Client: The only positively charged residue at this site on KpsF, a polysialic acid capsule synthesis protein, is an arginine on a strand. How does our minibinder sit against it?

Target: MFLPVQLDASFKTVIQRITSGCQGMVMVEDAEGGLAGIITDGDLRRFMEKEDSLTSATAAQMMTREPLTLPEDTMIIEAEEKMQKHRVSTLLVTNKANKVTGLVRIFD

Starting binder: GPRIALADAFHLNGADPDGLREAIRRLQRDADGNPADAELSVVRVSPDGDRITVDFRRGRRTLEVEPFRPRRAQ

The predicted pose of the binder on its target:
Amino acid sequence: MFLPVQLDASFKTVIQRITSGCQGMVMVEDAEGGLAGIITDGDLRRFMEKEDSLTSATAAQMMTREPLTLPEDTMIIEAEEKMQKHRVSTLLVTNKANKVTGLVRIFD
Amino acid sequence: GPRIALADAFHLNGADPDGLREAIRRLQRDADGNPADAELSVVRVSPDGDRITVDFRRGRRTLEVEPFRPRRAQ
Repeated sequence: MFLPVQLDASFKTVIQRITSGCQGMVMVEDAEGGLAGIITDGDLRRFMEKEDSLTSATAAQMMTREPLTLPEDTMIIEAEEKMQKHRVSTLLVTNKANKVTGLVRIFD
Repeated sequence: GPRIALADAFHLNGADPDGLREAIRRLQRDADGNPADAELSVVRVSPDGDRITVDFRRGRRTLEVEPFRPRRAQ
């Protein structure tokens, strides 16, 4: 289940969503419902290692901005090639309005 | 290579299995445009049509394409 969070979501909310999700990540939406970023387990860990206090942390502060994505008009074979090149196993798919329309996973 | 876009795969969700298999086969041709051993094949469509598994015969890799769609209201 991929339930997005808003930019101002608290650290606690982000942890709860990553913990309850099955993808090891959560997407962050901007005010227009477009993709603002993603928060992975790695992003969360790196943020916790750098910050002395998590009380006021927000999703916007934790997220990777401009995450690698696939446009929905990408050919399937090109998607496979891109995912191999970047050594990723999961990517979000976006339309021209910057909205997430799905995801692609790759398995060996 | 195959000319199936991710958006096309998302719209194949919900098609009957034989129609989907035929559509994929039509998009797969060798370098001369002749029908060939499929480079891609639809391996599985989930019961609710939310996931389509595509197998790459030559690479032993599998792509799973999952559209995000609103839950049905009924």

Consultant: All structures and outcomes here are computed, and none is measured. The binder's third strand pairs with the target's strand from Leu103 to Phe107, where binder Glu64 and Glu66 form salt bridges to that arginine, Arg105. Binder Leu6, Phe10 and Phe68 lie against largely nonpolar patches.

Client: What do Arg61Met and Leu63Trp do in the third strand?

Consultant: The pair is expected to hurt. Arg61 normally bridges to the target's Glu80 and Asp108, and Leu63 rests against its Glu80, Val104 and Ile106. Lost charge or added bulk could be responsible, but the variant has no reliable placement to inspect.

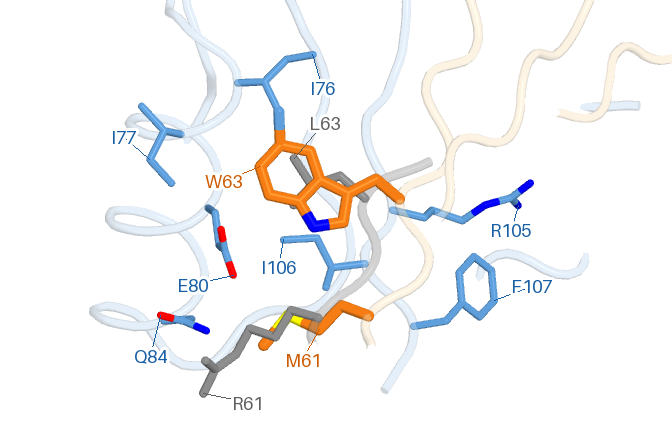
Arg61Met and Leu63Trp near target Glu80, Gln84 and Ile106, with old side chains gray, new ones orange and target residues blue. Throughout, dashed lines are the polar contacts of just the one model drawn; only those that persist from model to model count as bonds in the text.

Client: How about Ala5Glu, Leu6Lys, Arg61Leu and Pro67Arg?

Consultant: Predicted binding is about level, although the binder shifts. Lys6 abandons leucine's place against the target's Leu70, Val93 and Val104 and, like Glu5, only grazes its Met75. Leu61 forms no salt bridges. New backbone hydrogen bonds from binder Phe10 and Leu12 may compensate.

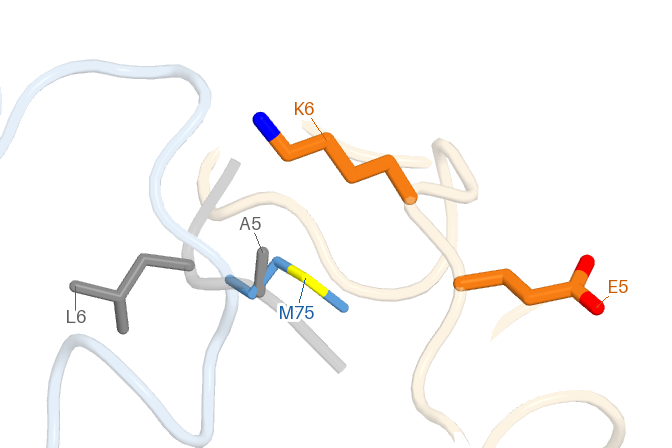
Leu6Lys and Ala5Glu by target Met75, with the old binder overlaid on the new pose.

Client: And the loop replacements Ile4Leu and Ala38Pro?

Consultant: This variant is expected to be a stronger binder and becomes the incumbent. Leu4 keeps the backbone hydrogen bond to the target's Ile76 but loses the side-chain packing, while Pro38 makes no lasting contact. Binder Phe10 newly meets target Glu72, and binder Val54 meets Ile76. Neither replacement can be credited alone.

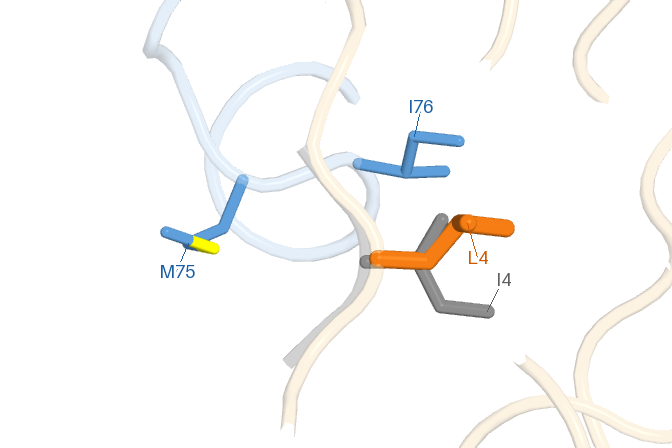
Ile4Leu beside target Met75 and Ile76.

Client: What comes of Arg3Pro, His11Arg, Arg25Glu and Pro67Asn?

Consultant: No real change is expected. Proline lies against the target's Met75 as arginine does, the binder's helical positions 11 and 25 stay off the interface, and Asn67 only brushes target Thr101.

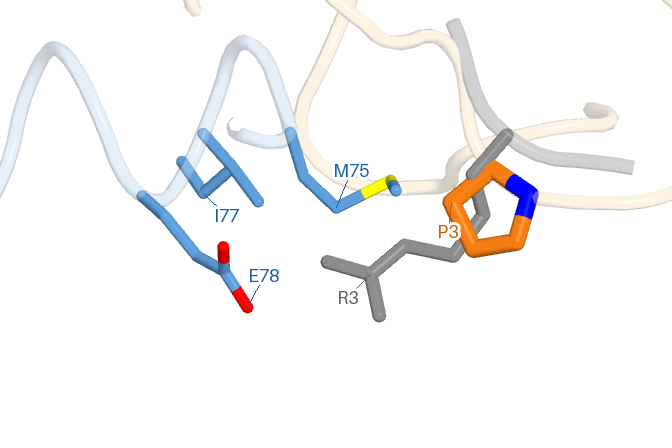
Arg3Pro near target Met75, Ile77 and Glu78.

Client: Suppose Arg3Pro comes with Ala9Ile, Gly14Ala and Asp55Thr?

Consultant: Those are expected to help greatly, and all four pass into the new incumbent. Ile9, in the first helix, reaches the target's Ile76, which alanine does not. Binder Leu40 now covers target Ile76 and Ile77, and binder Arg58 meets Ile77, as binder Val54 and Phe56 give up contacts. Better burial of those isoleucines is a plausible cause. Pro3 still touches target Met75, while Ala14 and Thr55 make no steady contact.

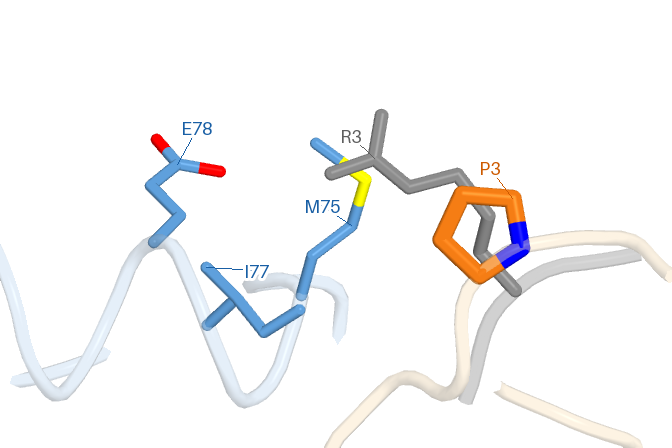
Arg3Pro alongside target Met75, Ile77 and Glu78.

Client: What about Arg58Leu, in the second strand?

Consultant: It is expected to make little difference, so the incumbent stays. Arginine touches the target's Ile77 and bridges to its Glu80 and Glu81, whereas leucine simply leans on Glu80. Those bridges appear dispensable, perhaps because water competes for them.

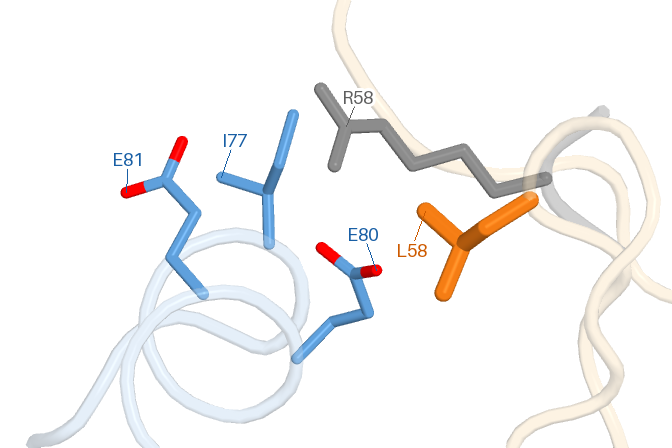
Arg58Leu facing target Ile77, Glu80 and Glu81.

Client: How do Pro3Leu, Leu40Ile, Arg61Leu and Glu66Tyr fare?

Consultant: The variant is expected to be a much weaker binder. Ile40 loses the target's Ile76 and Ile77, Leu61 trades its Gln84 and Ile106 for Glu80 and Asp108, and Tyr66 touches its Arg105 without a salt bridge. Leu3 retains target Met75. Lost nonpolar cover and lost charge pairing may add up.

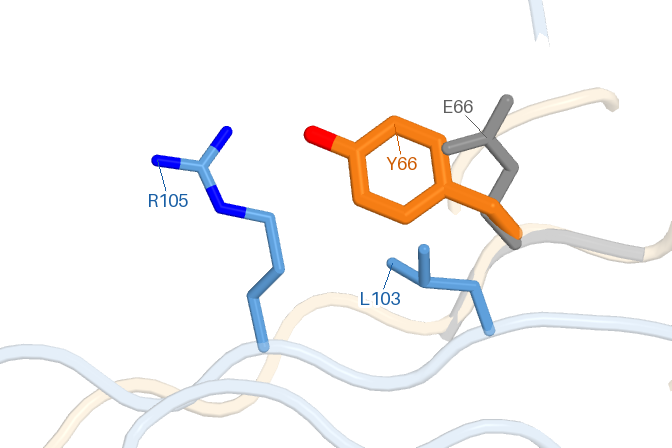
Glu66Tyr next to target Leu103 and Arg105.

Client: And Phe56Val, Leu63Phe, Glu64Ile and Val65Ile, across the second and third strands?

Consultant: Together they are expected to hurt. The smaller Val56 no longer reaches the target's Ile76, and Ile64 keeps the backbone bond to its Arg105 but loses the salt bridge. Phe63 and Ile65 add packing on target Ile106 and Val104, apparently too little to compensate.

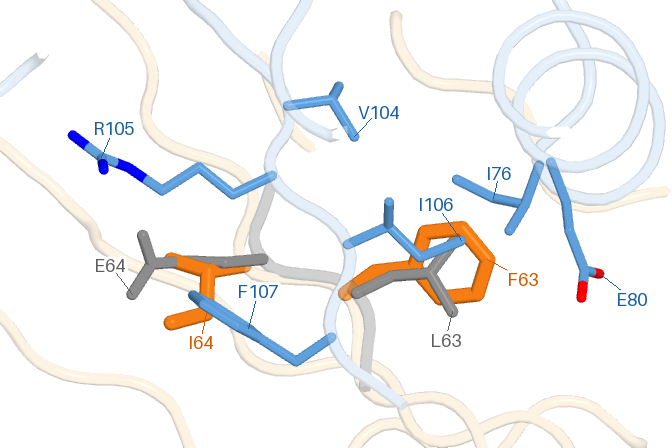
Glu64Ile and Leu63Phe near target Glu80, Arg105 and Ile106.

Client: Where do Leu4Lys, Arg58Ala, Arg61Asn and Val65Ser lead?

Consultant: To what is expected to be a far weaker binder, with no trustworthy pose. The variant puts a charge where Leu4 meets the target's Ile76 and removes both arginines facing its acidic patch. Either might matter, but the new contacts are unknown.

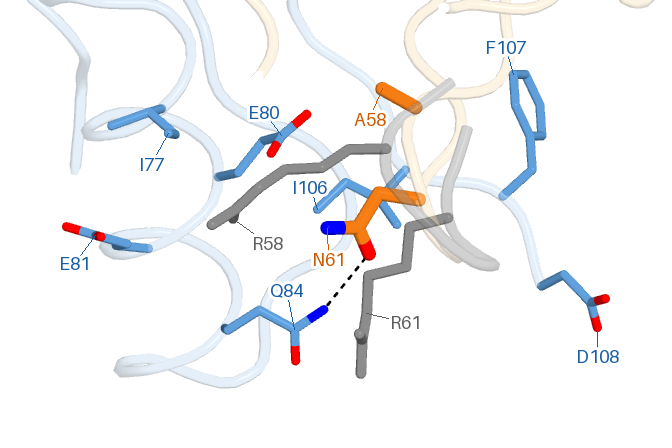
Arg61Asn and Arg58Ala near target Glu80, Glu81, Gln84 and Asp108.

Client: What happens with Arg60Glu, Arg61Ile, Leu63Tyr and Glu64His?

Consultant: They are expected to hurt badly. Ile61 keeps the target's Ile106 but loses its Gln84, and His64 swaps the salt bridge to its Arg105 for a hydrogen bond. Tyr63 spreads onto target Ile76 and Ile106, while binder Leu40 loses its packing. Glu60 makes no steady contact, but adding acid near an acidic patch may contribute.

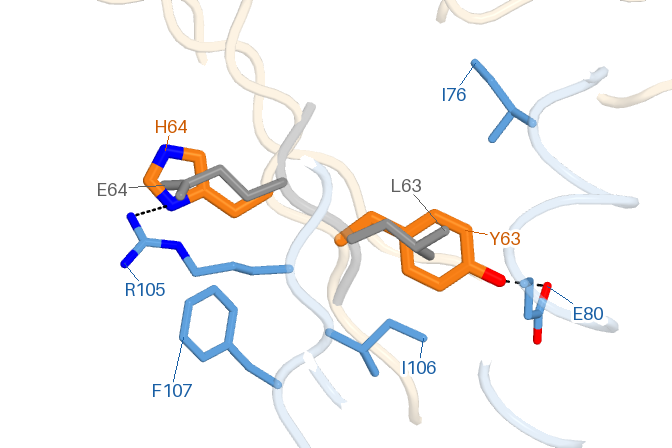
Glu64His and Leu63Tyr by target Ile76, Glu80, Arg105 and Ile106.

Client: How about Arg61Gln with Glu66Asp?

Consultant: A weaker binder is expected. Gln61 hydrogen bonds to the target's Gln84 and Asp108 but carries no charge. Asp66 keeps the backbone bond to target Leu103, yet loses the packing there and the bridge to Arg105, probably because it is shorter.

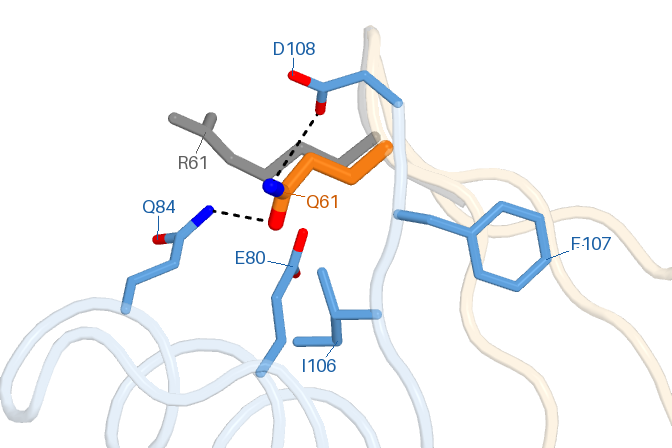
Arg61Gln among target Glu80, Gln84, Ile106 and Asp108.

Client: And Thr62Ile on its own?

Consultant: Its expected effect is neutral. Both of these branched, strand-friendly residues lie against the target's Phe107 and share a backbone hydrogen bond with it, so the hydroxyl seems unnecessary.

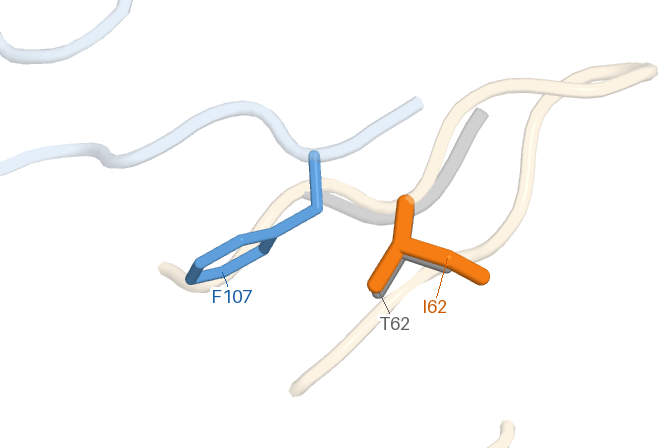
Thr62Ile against target Phe107.

Client: What of Ala5Glu, His11Leu, Thr62Ser and Glu64Tyr?

Consultant: Predicted binding stays about the same. Glu5 extends from the target's Met75 to its Asp73 and Thr74, Leu11 stays clear, and Ser62 holds target Phe107. Tyr64 lies across target Leu103 and Arg105, which may offset its missing salt bridge.

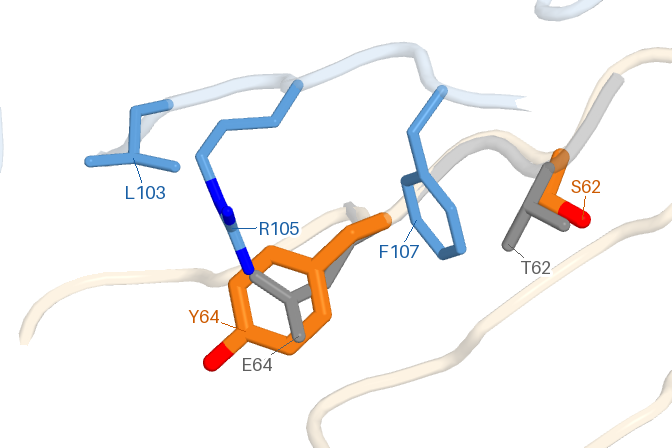
Glu64Tyr and Thr62Ser beside target Leu103, Arg105 and Phe107.

Client: What about Glu39Trp, Phe56Tyr, Arg61Tyr and Thr62Asp?

Consultant: This set is expected to hurt severely. Trp39 loses the target's Ile77, and Asp62 keeps only the backbone bond to its Phe107. Tyr56 and Tyr61 touch more of the target than their predecessors, so contact alone is not enough. The loss of positive charge and the added acid near target Asp108 may be to blame.

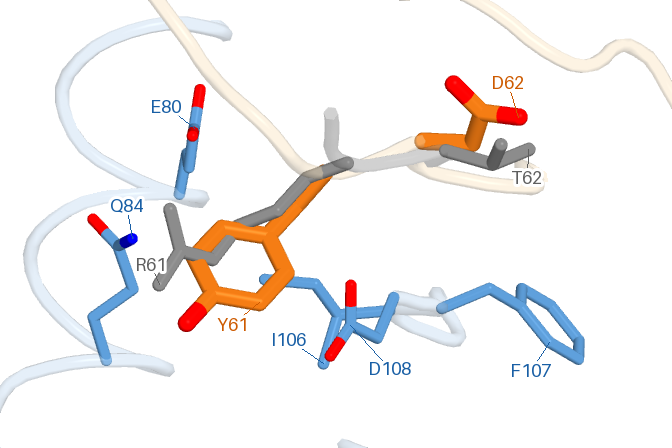
Arg61Tyr and Thr62Asp near target Glu80, Ile106, Phe107 and Asp108.

Client: And Leu12Ile, in the loop after the first helix?

Consultant: It is expected to help, and the incumbent takes it on. Neither side chain touches the target steadily, so the contacts offer no explanation.

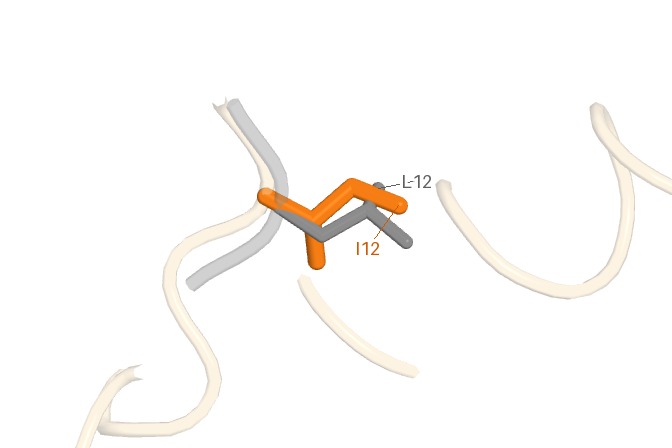
Leu12Ile, with no target residue near enough to draw.

Client: What does Leu6Ile do within that helix?

Consultant: Essentially no change is expected. Isoleucine fits against the target's Leu70, Glu72, Val93 and Val104 as leucine does, and keeps the backbone bond to its Thr74. This patch seems to accept either shape.

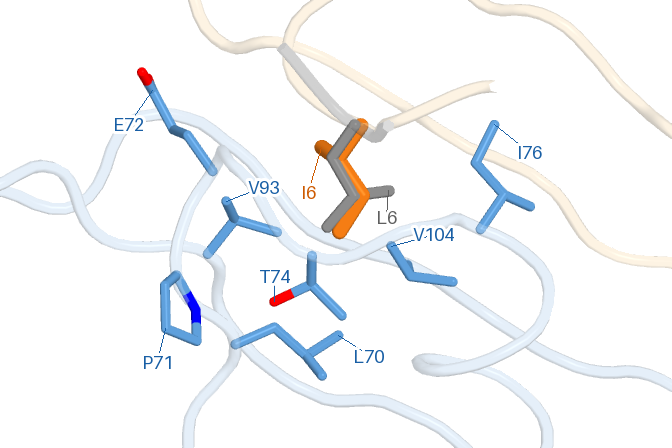
Leu6Ile among target Leu70, Glu72, Thr74, Val93 and Val104.

Client: How does Leu63Met compare?

Consultant: It is expected to be a weaker binder. Methionine reaches beyond the target's Glu80 to its Val104 and Ile106, but binder Leu40 and Arg58 lose their hold on target Ile77, and Leu40 on Ile76 too. A longer side chain may disturb nearby packing, which would also fit the aromatic replacements here.

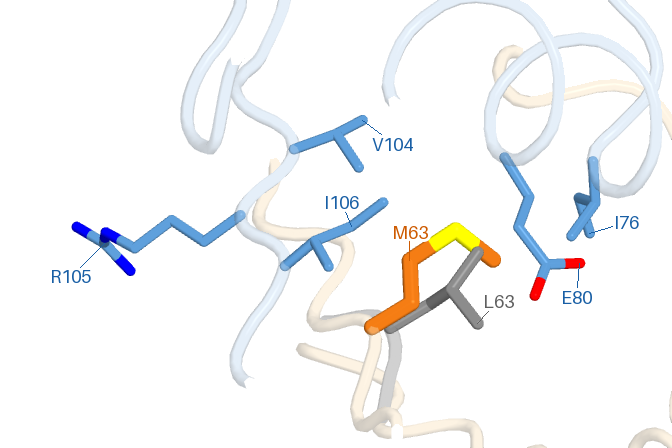
Leu63Met near target Ile76, Glu80, Val104 and Ile106.

Client: And Leu4Ile, Leu6His, Phe56Tyr and Arg58Ala?

Consultant: The combination is expected to hurt a great deal, and its placement is too uncertain to read. His6 brings a polar ring to the target's Leu70 and Val104, Tyr56 adds a hydroxyl near its Ile76, and Ala58 gives up arginine's reach. Since Lys6 is tolerated in a shifted pose, polarity alone cannot be assumed to be the cause.

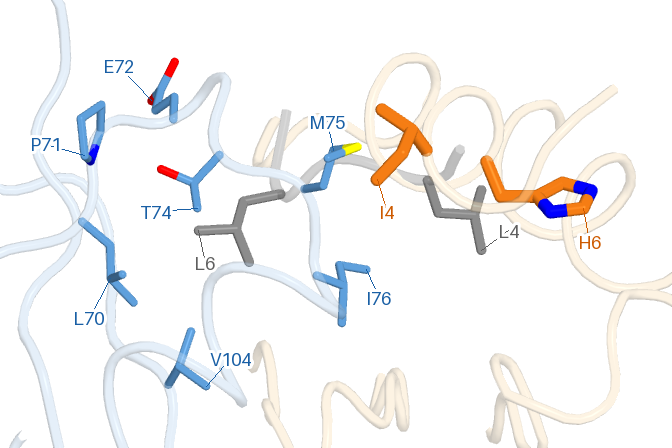
Leu6His and Leu4Ile near target Leu70, Ile76 and Val104, with the variant overlaid on the earlier design's pose.

Client: Which design comes out best overall?

Consultant: The one carrying Arg3Pro, Ile4Leu, Ala9Ile, Leu12Ile, Gly14Ala, Ala38Pro and Asp55Thr. It is expected to be a far stronger binder than the start, with a confidently modelled interface.

Final binder: GPPLALADIFHINAADPDGLREAIRRLQRDADGNPADPELSVVRVSPDGDRITVTFRRGRRTLEVEPFRPRRAQ

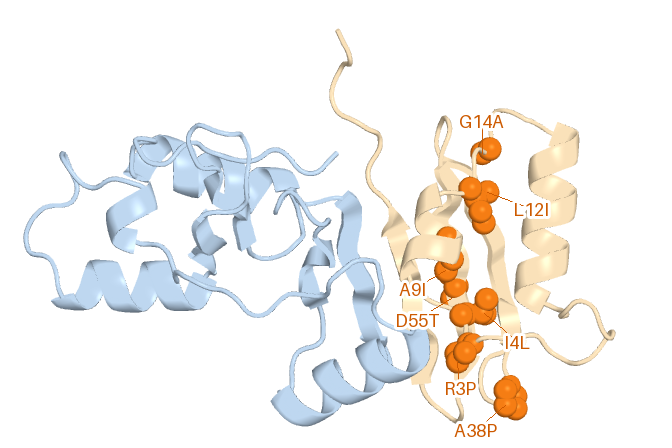
The final complex, with the target pale blue, the binder pale orange and side chains that differ from the start as orange spheres.

Client: So what does this target want from a binder?

Consultant: The predictions favor backbone pairing along the target's Leu103 to Phe107, supported by nonpolar packing. That means leucine or isoleucine at binder position 6, Phe10 and Phe68 around target Thr101 and Gly102, and Leu40 and Phe56 over target Ile76, with Leu40 also covering Ile77. The two phenylalanines at 10 and 68 are never varied, so their case rests on contacts alone.

They also favor Arg61 toward the target's Glu80, Gln84 and Asp108, and Glu66 toward its Arg105, although neither is replaced in isolation and one shifted variant manages without Arg61. Binder position 58 accepts leucine, 62 accepts isoleucine or serine, and 64 can take tyrosine. The predictions argue against anything longer or bulkier than leucine at binder position 63, and against combinations that strip positive charge from, or add acid to, the segment from 58 to 62.